Side-chain replacements in a minibinder directed at HisH

A site built largely from loops asks a binder to satisfy exposed backbone and charged groups while also covering the nonpolar patches between them. Here such a site lay on the imidazole glycerol phosphate synthase subunit HisH of Idiomarina loihiensis, and the binder had 87 residues. All structures, and all gains, losses and neutral effects, were computed rather than measured.

Target sequence: MNVVIVDTECANLTSVRFAVERLGYSVLITDDAEQIRAADRVILPGVGTAAAAMRNLQRKQLVEPLRELTQPVLGICLGMQLLTSHSEEGDVDCLNLIPAKTKRLRDSGLPLPHMGWNTLQPTADNPLVDTSDSYCYFVHSFAVAVDEYTIASSEYGERFASMIRHNNYFGAQFHPERSGKTGEALLKRFLELTLC

Starting binder sequence: MSKKERVRKVLKKFSDVDDVREKDLLKALKEYGFGDYAFLFAGMMDGDEAIYVLILENLKTGKETTYMIYFNEEDEDKSLKVAYESR

Modelled complex:
């Protein structure tokens, strides 16, 4: 089992690597397109703005290699948003692998960023989370609206997609690497996932 | 220098929320006495202000502290907002 974390040069790469290694898997952090293509699992992390992350992927010539993957791919936090078609954060087109759009959370009187532990409501067909009201750790101001690509939703002034999926591409708006047993179980299921 | 002030010094090294690379953040954390800490970092923009969230876990004690700082490029004296989370 070869697991790759895409080296987006962002923070938090090491915490994701340690979370996968604690599950007993070797991990390679790389920006080499051939190593990414050859991996059995690909994790796309990210922090910062979508515009800067897309510019970095373009500079590294990783946009097309990421679009061509057929193995399970997991985008974490900003990485989930990069899988969508567009983000209001910087008004930028993203990888367009999941036909959804990222928008700023509404001003509901709750503080932004949405920061802290919150529950998931997975759909019945979610292969990564099967338990309602599991807690995960969130820190974000932008989110995807609930639609047909949603496989888990959460509530923070409005209901938003906390997980999305299209084909082999999965996104989690929270940080599984900091979400305790729930995050650990999600990562394990992702690493052991069999696509149809 | 207090823990809060050391965190402020770390985060103020990064004037651009989009240019917070892990190796540079790790170096700054070690410089200010956080070499034995795990971290989660998140950065985002709210208008013309950067919001930096840094969660530090002391690996010897397991204690976590969450720091949030609002930073305006034209105003270097932003207050550090500390959010404390129970486990």
């Amino acid at each position: 089992m070869n697991v790759v974390i895409v080296d987006t040069e962002c923070a938090n790469l090491t915490s994701v690597r340690f979370a996968v290694e604690r599950l007993g898997y070797s991990v390679l952090i790389t920006d080499d397109a051939e190593q990414i293509r050859a991996a059995d699992r690909v994790i796309l992390p990210g922090v910062g703005t979508a515009a800067a992350a897309m510019r970095n992927l373009q500079r590294k010539q990783l946009v097309e290699p990421l679009r061509e993957l057929t193995q399970p791919v997991l985008g974490i936090c900003l990485g989930m948003q990069l899988l969508t078609s567009h983000s209001e954060e910087g008004d930028v087109d993203c990888l367009n692998l999941i036909p959804a759009k990222t928008k700023r959370l509404r001003d509901s009187g709750l503080p932004l960023p949405h920061m802290g532990w919150n529950t998931l409501q997975p759909t019945a067909d979610n292969p990564l989370v099967d338990t309602s009201d599991s807690y995960c750790y969130f820190v974000h101001s932008f989110a995807v609206a609930v639609d047909e690509y949603t496989i888990a939703s959460s509530e923070y002034g409005e209901r938003f997609a906390s997980m999305i999926r299209h084909n082999n591409y999965f996104g989690a708006q929270f940080h599984p690497e900091r979400s305790g047993k729930t995050g650990e179980a999600l990562l394990k299921r992702f690493l052991e996932l069999t696509l149809c | 220098m207090s823990k809060k002030e050391r965190v402020r010094k770390v985060l103020k090294k990064f004037s651009d929320v989009d240019d917070v690379r892990e190796k540079d953040l790790l170096k700054a954390l070690k410089e200010y006495g956080f070499g034995d800490y795990a971290f989660l970092f998140a950065g985002m923009m709210d208008g013309d202000e950067a919001i930096y969230v840094l969660i530090l876990e002391n690996l010897k004690t397991g204690k976590e502290t969450t720091y949030m700082i609002y930073f305006n490029e034209e105003d270097e004296d932003k207050s550090l907002k500390v959010a404390y989370e129970s486990r």

Initially, the binder's sheet faced target Asn12, Pro113, Met115, Val139 and Arg178, while its second helix and the preceding loop met target Glu9 to Thr14 and Thr49. Each step modified the best design so far.

Step 1 introduced F41T in the first strand, where binder Phe41 lay against target Ala11 and hydrogen-bonded through its backbone to Asn12. The replacement was predicted to be neutral and was not kept. Threonine lost the Ala11 contact but preserved the hydrogen bond, suggesting that the main chain mattered more than the ring.

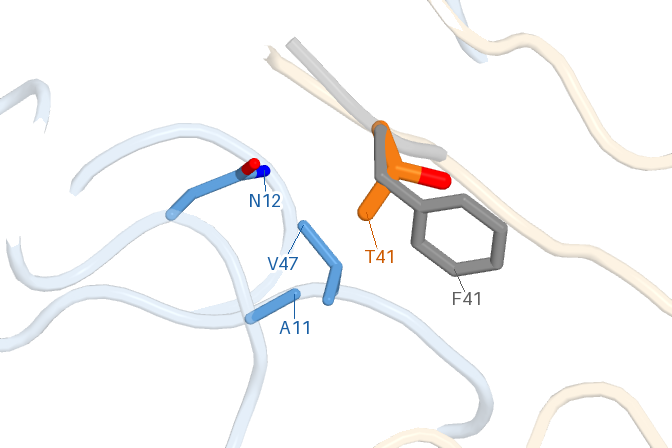
F41T, with the old side chain in gray, the new one in orange, and target Ala11, Asn12 and Val47 in blue. In every panel, a dashed line is a polar contact in that particular model; the text follows the consensus of the predictions, so the two can differ.

Step 2 combined L25M in the second helix with A83V in the fourth strand; the original residues grazed target Ala11 and Met115, respectively. The pair ranked about the same and was set aside. Valine packed against target Met115, but binder Arg21 lost its salt bridge to target Glu9, so gains and losses may have cancelled.

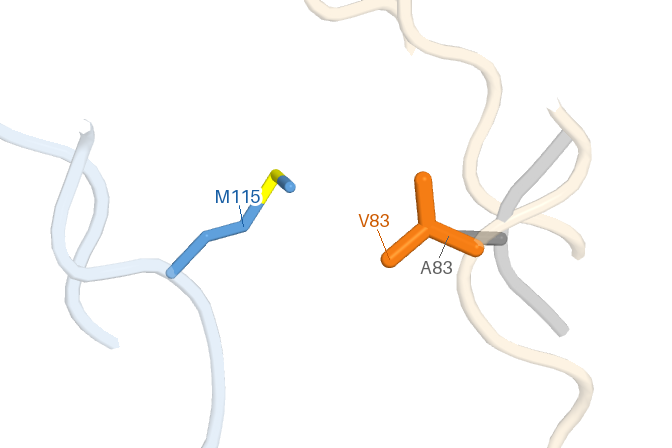
A83V beside target Met115.

Step 3 paired F41T with D18L, in the loop where binder Asp18 hydrogen-bonded to target Thr49 and touched Ala52. The predicted effect was neutral, and neither replacement was retained. Leucine made little contact, but neighboring Asp19 reached target Ala52 and Asn56, perhaps compensating.

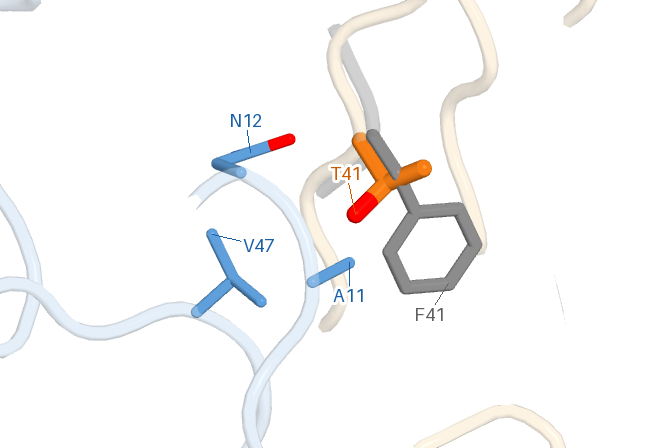
F41T near target Ala11, Asn12 and Val47.

Step 4 made T66F in the third strand, where threonine lightly touched target Met115 and Tyr137. The design ranked far worse and was dropped. Its placement on the target could not be modelled reliably, so crowding by the larger ring was only a possible explanation.

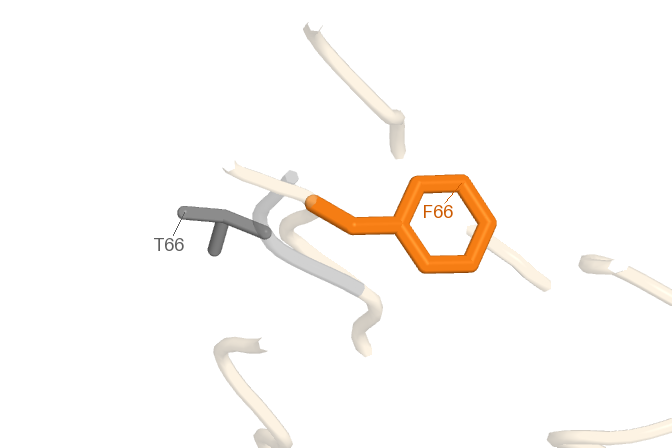
T66F, with the earlier binder superimposed on the new pose.

Step 5 introduced D46Y and E85W. Binder Asp46 had formed a salt bridge with target Arg104, and binder Glu85 a hydrogen bond with target Tyr137. The combination was predicted to weaken binding and was discarded. Tyrosine rested against target Arg104 and tryptophan against Met115, apparently a poor exchange for two polar interactions.

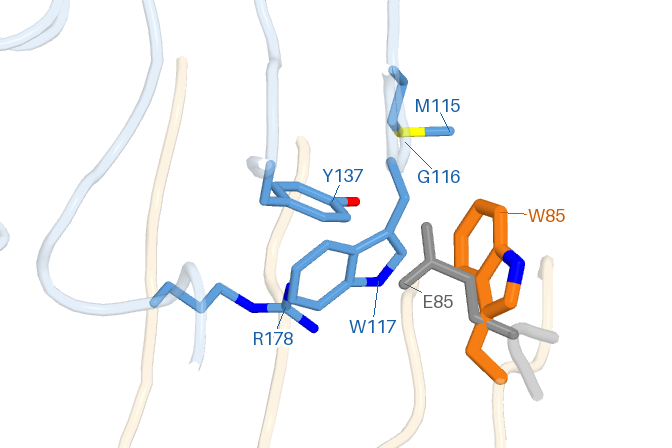
E85W with target Met115, Trp117, Tyr137 and Arg178.

Step 6 joined M44N, at a first-strand methionine touching target Pro113, with T66W at the threonine near target Met115 and Tyr137. It ranked worse and was not kept. Asparagine hydrogen-bonded to target Glu89 and the Ser141 backbone, and tryptophan met Tyr137. However, binder Phe41 lost its backbone bond to target Asn12, suggesting that the new contacts came with a displaced strand.

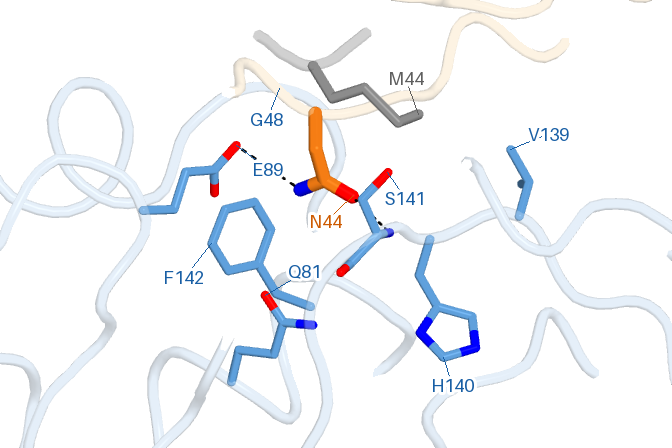
M44N among target residues including Glu89, Ser141 and Phe142.

Step 7 comprised L40N, D46W and Y70F. Binder Leu40, in the first strand, had contacted target Asn12, His175 and Arg178; binder Asp46 had paired with target Arg104, and binder Tyr70 had brushed target Leu112. The set was predicted to be strongly deleterious and was rejected. Asparagine hydrogen-bonded to target Asn12 but left His175, tryptophan packed on Arg104 without a complementary charge, and phenylalanine made no lasting contact. Lost nonpolar packing and the missing salt bridge could both have contributed.

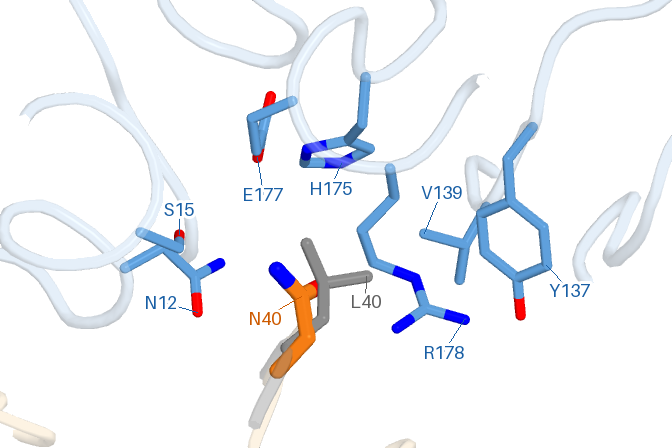
L40N with target Asn12, Val139, His175 and Arg178.

Step 8 tested L25W and I55W. Binder Leu25 had skimmed target Ala11, while Ile55, in the second strand, lay against target Tyr137 and Arg178. The pair ranked worse and was dropped. Binder Trp25 packed against target Ala11, but Trp55 kept only the arginine contact, and binder Glu22 lost its bond to the target Asn12 backbone. The bulky rings may have disturbed the fit.

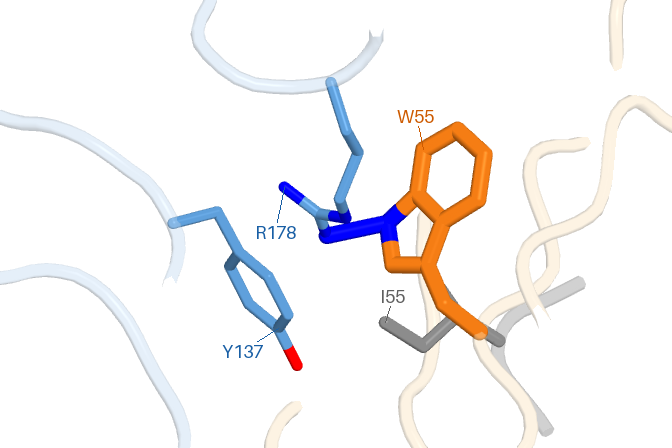
I55W beside target Tyr137 and Arg178.

Step 9 brought together R21T, L40F and M45K. The arginine had paired with target Glu9, the leucine had contacted target Asn12, His175 and Arg178, and the methionine had grazed target Thr49 and Glu89. The result ranked slightly better and became the best design so far. The salt bridge disappeared, but binder Phe40 added target Val139 to leucine's contacts, and lysine packed against target Thr49. Fuller packing plausibly helped, although no replacement was tested alone.

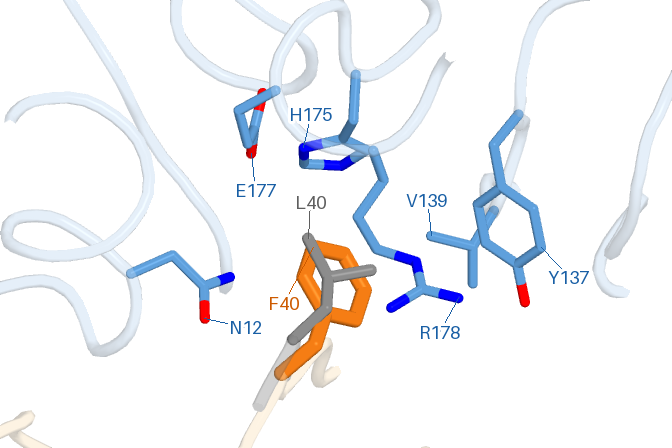
L40F with target Asn12, Val139, His175 and Arg178.

Step 10 changed that phenylalanine through F40H and added Y84W at a fourth-strand position without steady target contact. These were predicted to weaken binding greatly and were discarded. Histidine hydrogen-bonded to target Ser15 but lost Val139 and His175, while tryptophan remained unengaged. As with asparagine, a polar side chain seemed poorly suited to binder position 40.

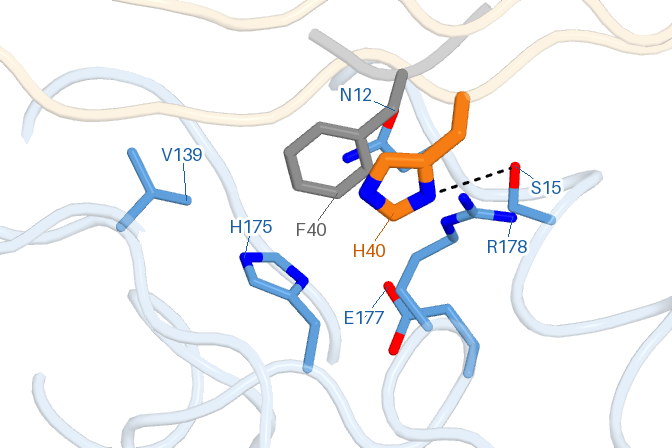
F40H with target Asn12, Ser15, Val139, His175, Glu177 and Arg178.

Step 11 made I51V, shortening a second-strand residue that touched target Pro113. It was predicted to be beneficial and was carried forward. Valine kept that contact, binder Tyr70 gained a hydrogen bond to the target Leu112 backbone, and binder Tyr84 reached target Met115. Removing one carbon may have let the sheet settle closer.

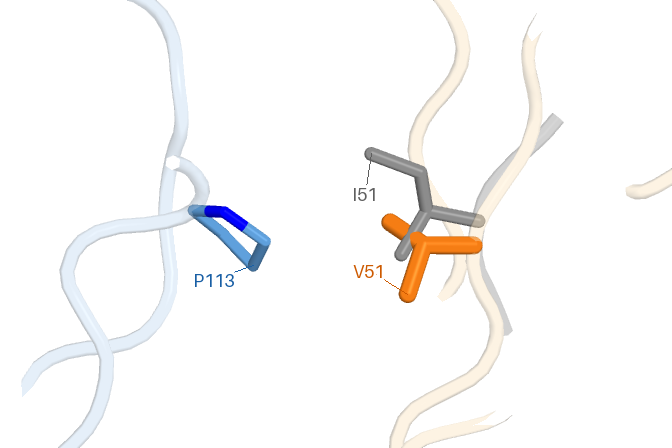
I51V beside target Pro113.

Step 12 introduced Y52M in the second strand and D77E in a loop, neither position having persistent target contacts. The design ranked slightly better, and both were retained. The new residues were equally unengaged, and binder Tyr84 lost target Met115, so the contacts did not explain the gain.

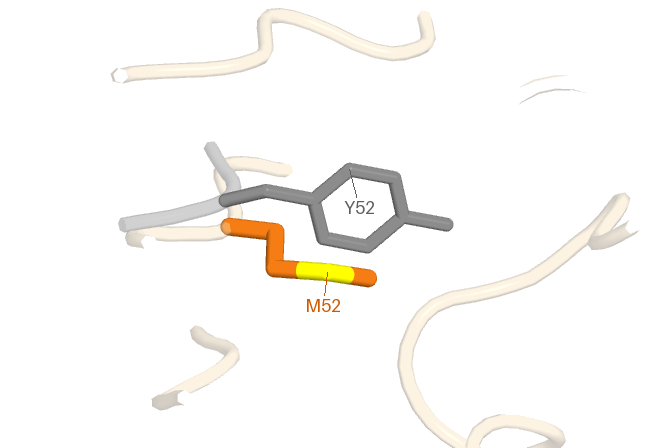
Y52M, with no target residue near enough to be shown.

Step 13 combined A42S and G43L in the first strand, where alanine touched target Val139 and glycine lay near target Gly48. The pair was predicted to strengthen binding slightly and was kept. Serine maintained the Val139 contact, and leucine packed against Gly48, possibly covering backbone that glycine leaves accessible. Binder Asp18 also exchanged its hydrogen bonds to target Thr49 for a salt bridge with Arg55.

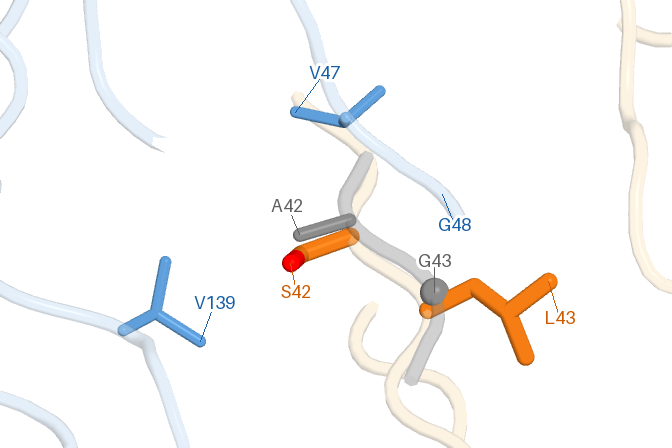
G43L and A42S with target Val47, Gly48 and Val139.

Step 14 made the loop replacements D18K and T21Y, where aspartate engaged target Thr49 and Arg55 and threonine touched target Glu9. The design ranked slightly worse and was set aside. Tyrosine contacted target Glu9 and Cys10, but lysine only grazed Ala52. Reversing the charge removed the salt bridge, which may have outweighed the added packing.

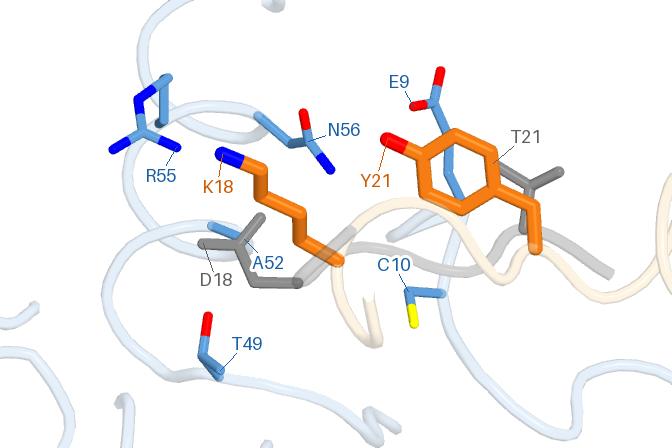
T21Y and D18K with target Glu9, Cys10, Thr49, Ala52, Arg55 and Asn56.

Step 15 tested V20R and E22L. Binder Val20 had shared a backbone hydrogen bond with target Ala11. Binder Glu22, in the second helix, had hydrogen-bonded to the target backbone at Glu9 and from Asn12 to Thr14, and to the Thr14 side chain. The pair was predicted to be strongly deleterious and was rejected. Arginine made no stable contact and leucine scarcely reached the target, suggesting that this segment had loosened.

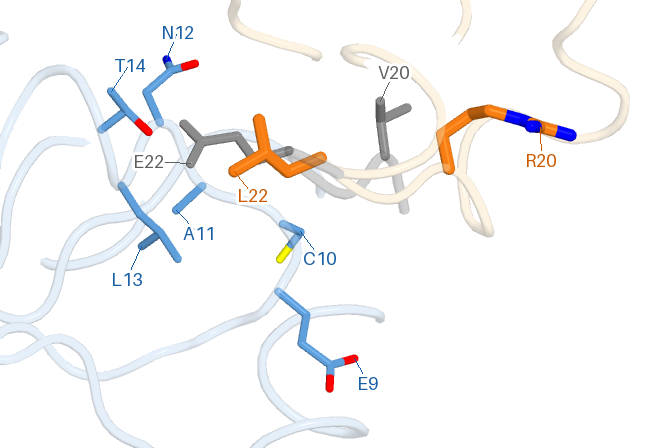
E22L and V20R alongside target Glu9 to Thr14.

Step 16 replaced the same glutamate through E22I, together with F39T at a first-strand residue that brushed target Asn12. The design ranked better and was kept. Isoleucine preserved the backbone bond to target Glu9 and packing on Leu13, threonine remained peripheral, and binder Phe41 gained contacts with target Cys10 and Asn12. Glutamate's side-chain hydrogen bonds were therefore dispensable here, and the preceding loss may have reflected V20R or leucine's different shape.

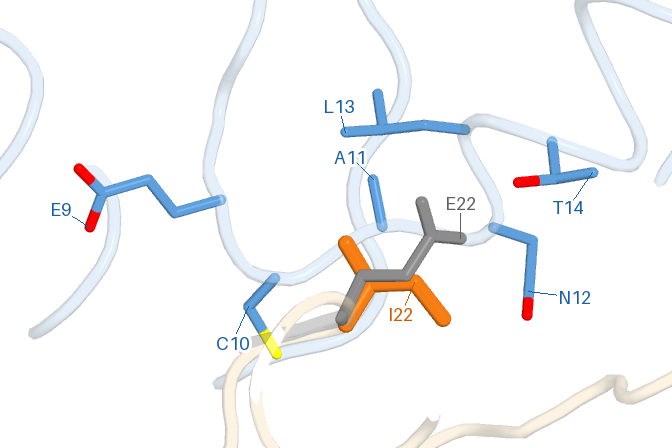
E22I alongside target Glu9 to Thr14.

This design was the best overall, carrying R21T, E22I, F39T, L40F, A42S, G43L, M45K, I51V, Y52M and D77E. It ranked far better than the start, and its interface was predicted with confidence.

Final binder sequence: MSKKERVRKVLKKFSDVDDVTIKDLLKALKEYGFGDYATFFSLMKDGDEAVMVLILENLKTGKETTYMIYFNEEDEEKSLKVAYESR

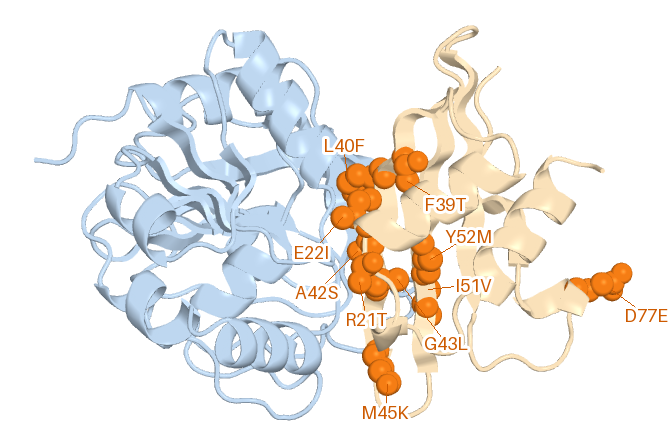
The final complex, with the target in pale blue, the binder in pale orange and side chains that differ from the start as orange spheres.

Overall, the predictions favored an interface centered on the binder's first strand. This meant a nonpolar residue such as Phe40 against target Val139 and His175, a backbone bond from position 41 to target Asn12, and hydrophobic residues at 43 and 44 over target Gly48 and Pro113. Aliphatic binder residues at 51, 53 and 55 covered target Pro113, Met115 and Tyr137, with valine preferred to isoleucine at 51, the only gain isolated to one replacement. The favored design also kept acidic residues at 18, 46 and 64, facing target Thr49, Arg104 and Arg178, respectively, and placed isoleucine at 22 against target Leu13. The predictions argued against large aromatics at binder position 66 and, on evidence from combined replacements only, against polar residues at 40, aromatics at 46, tryptophan at 55, and arginine at 20 paired with leucine at 22.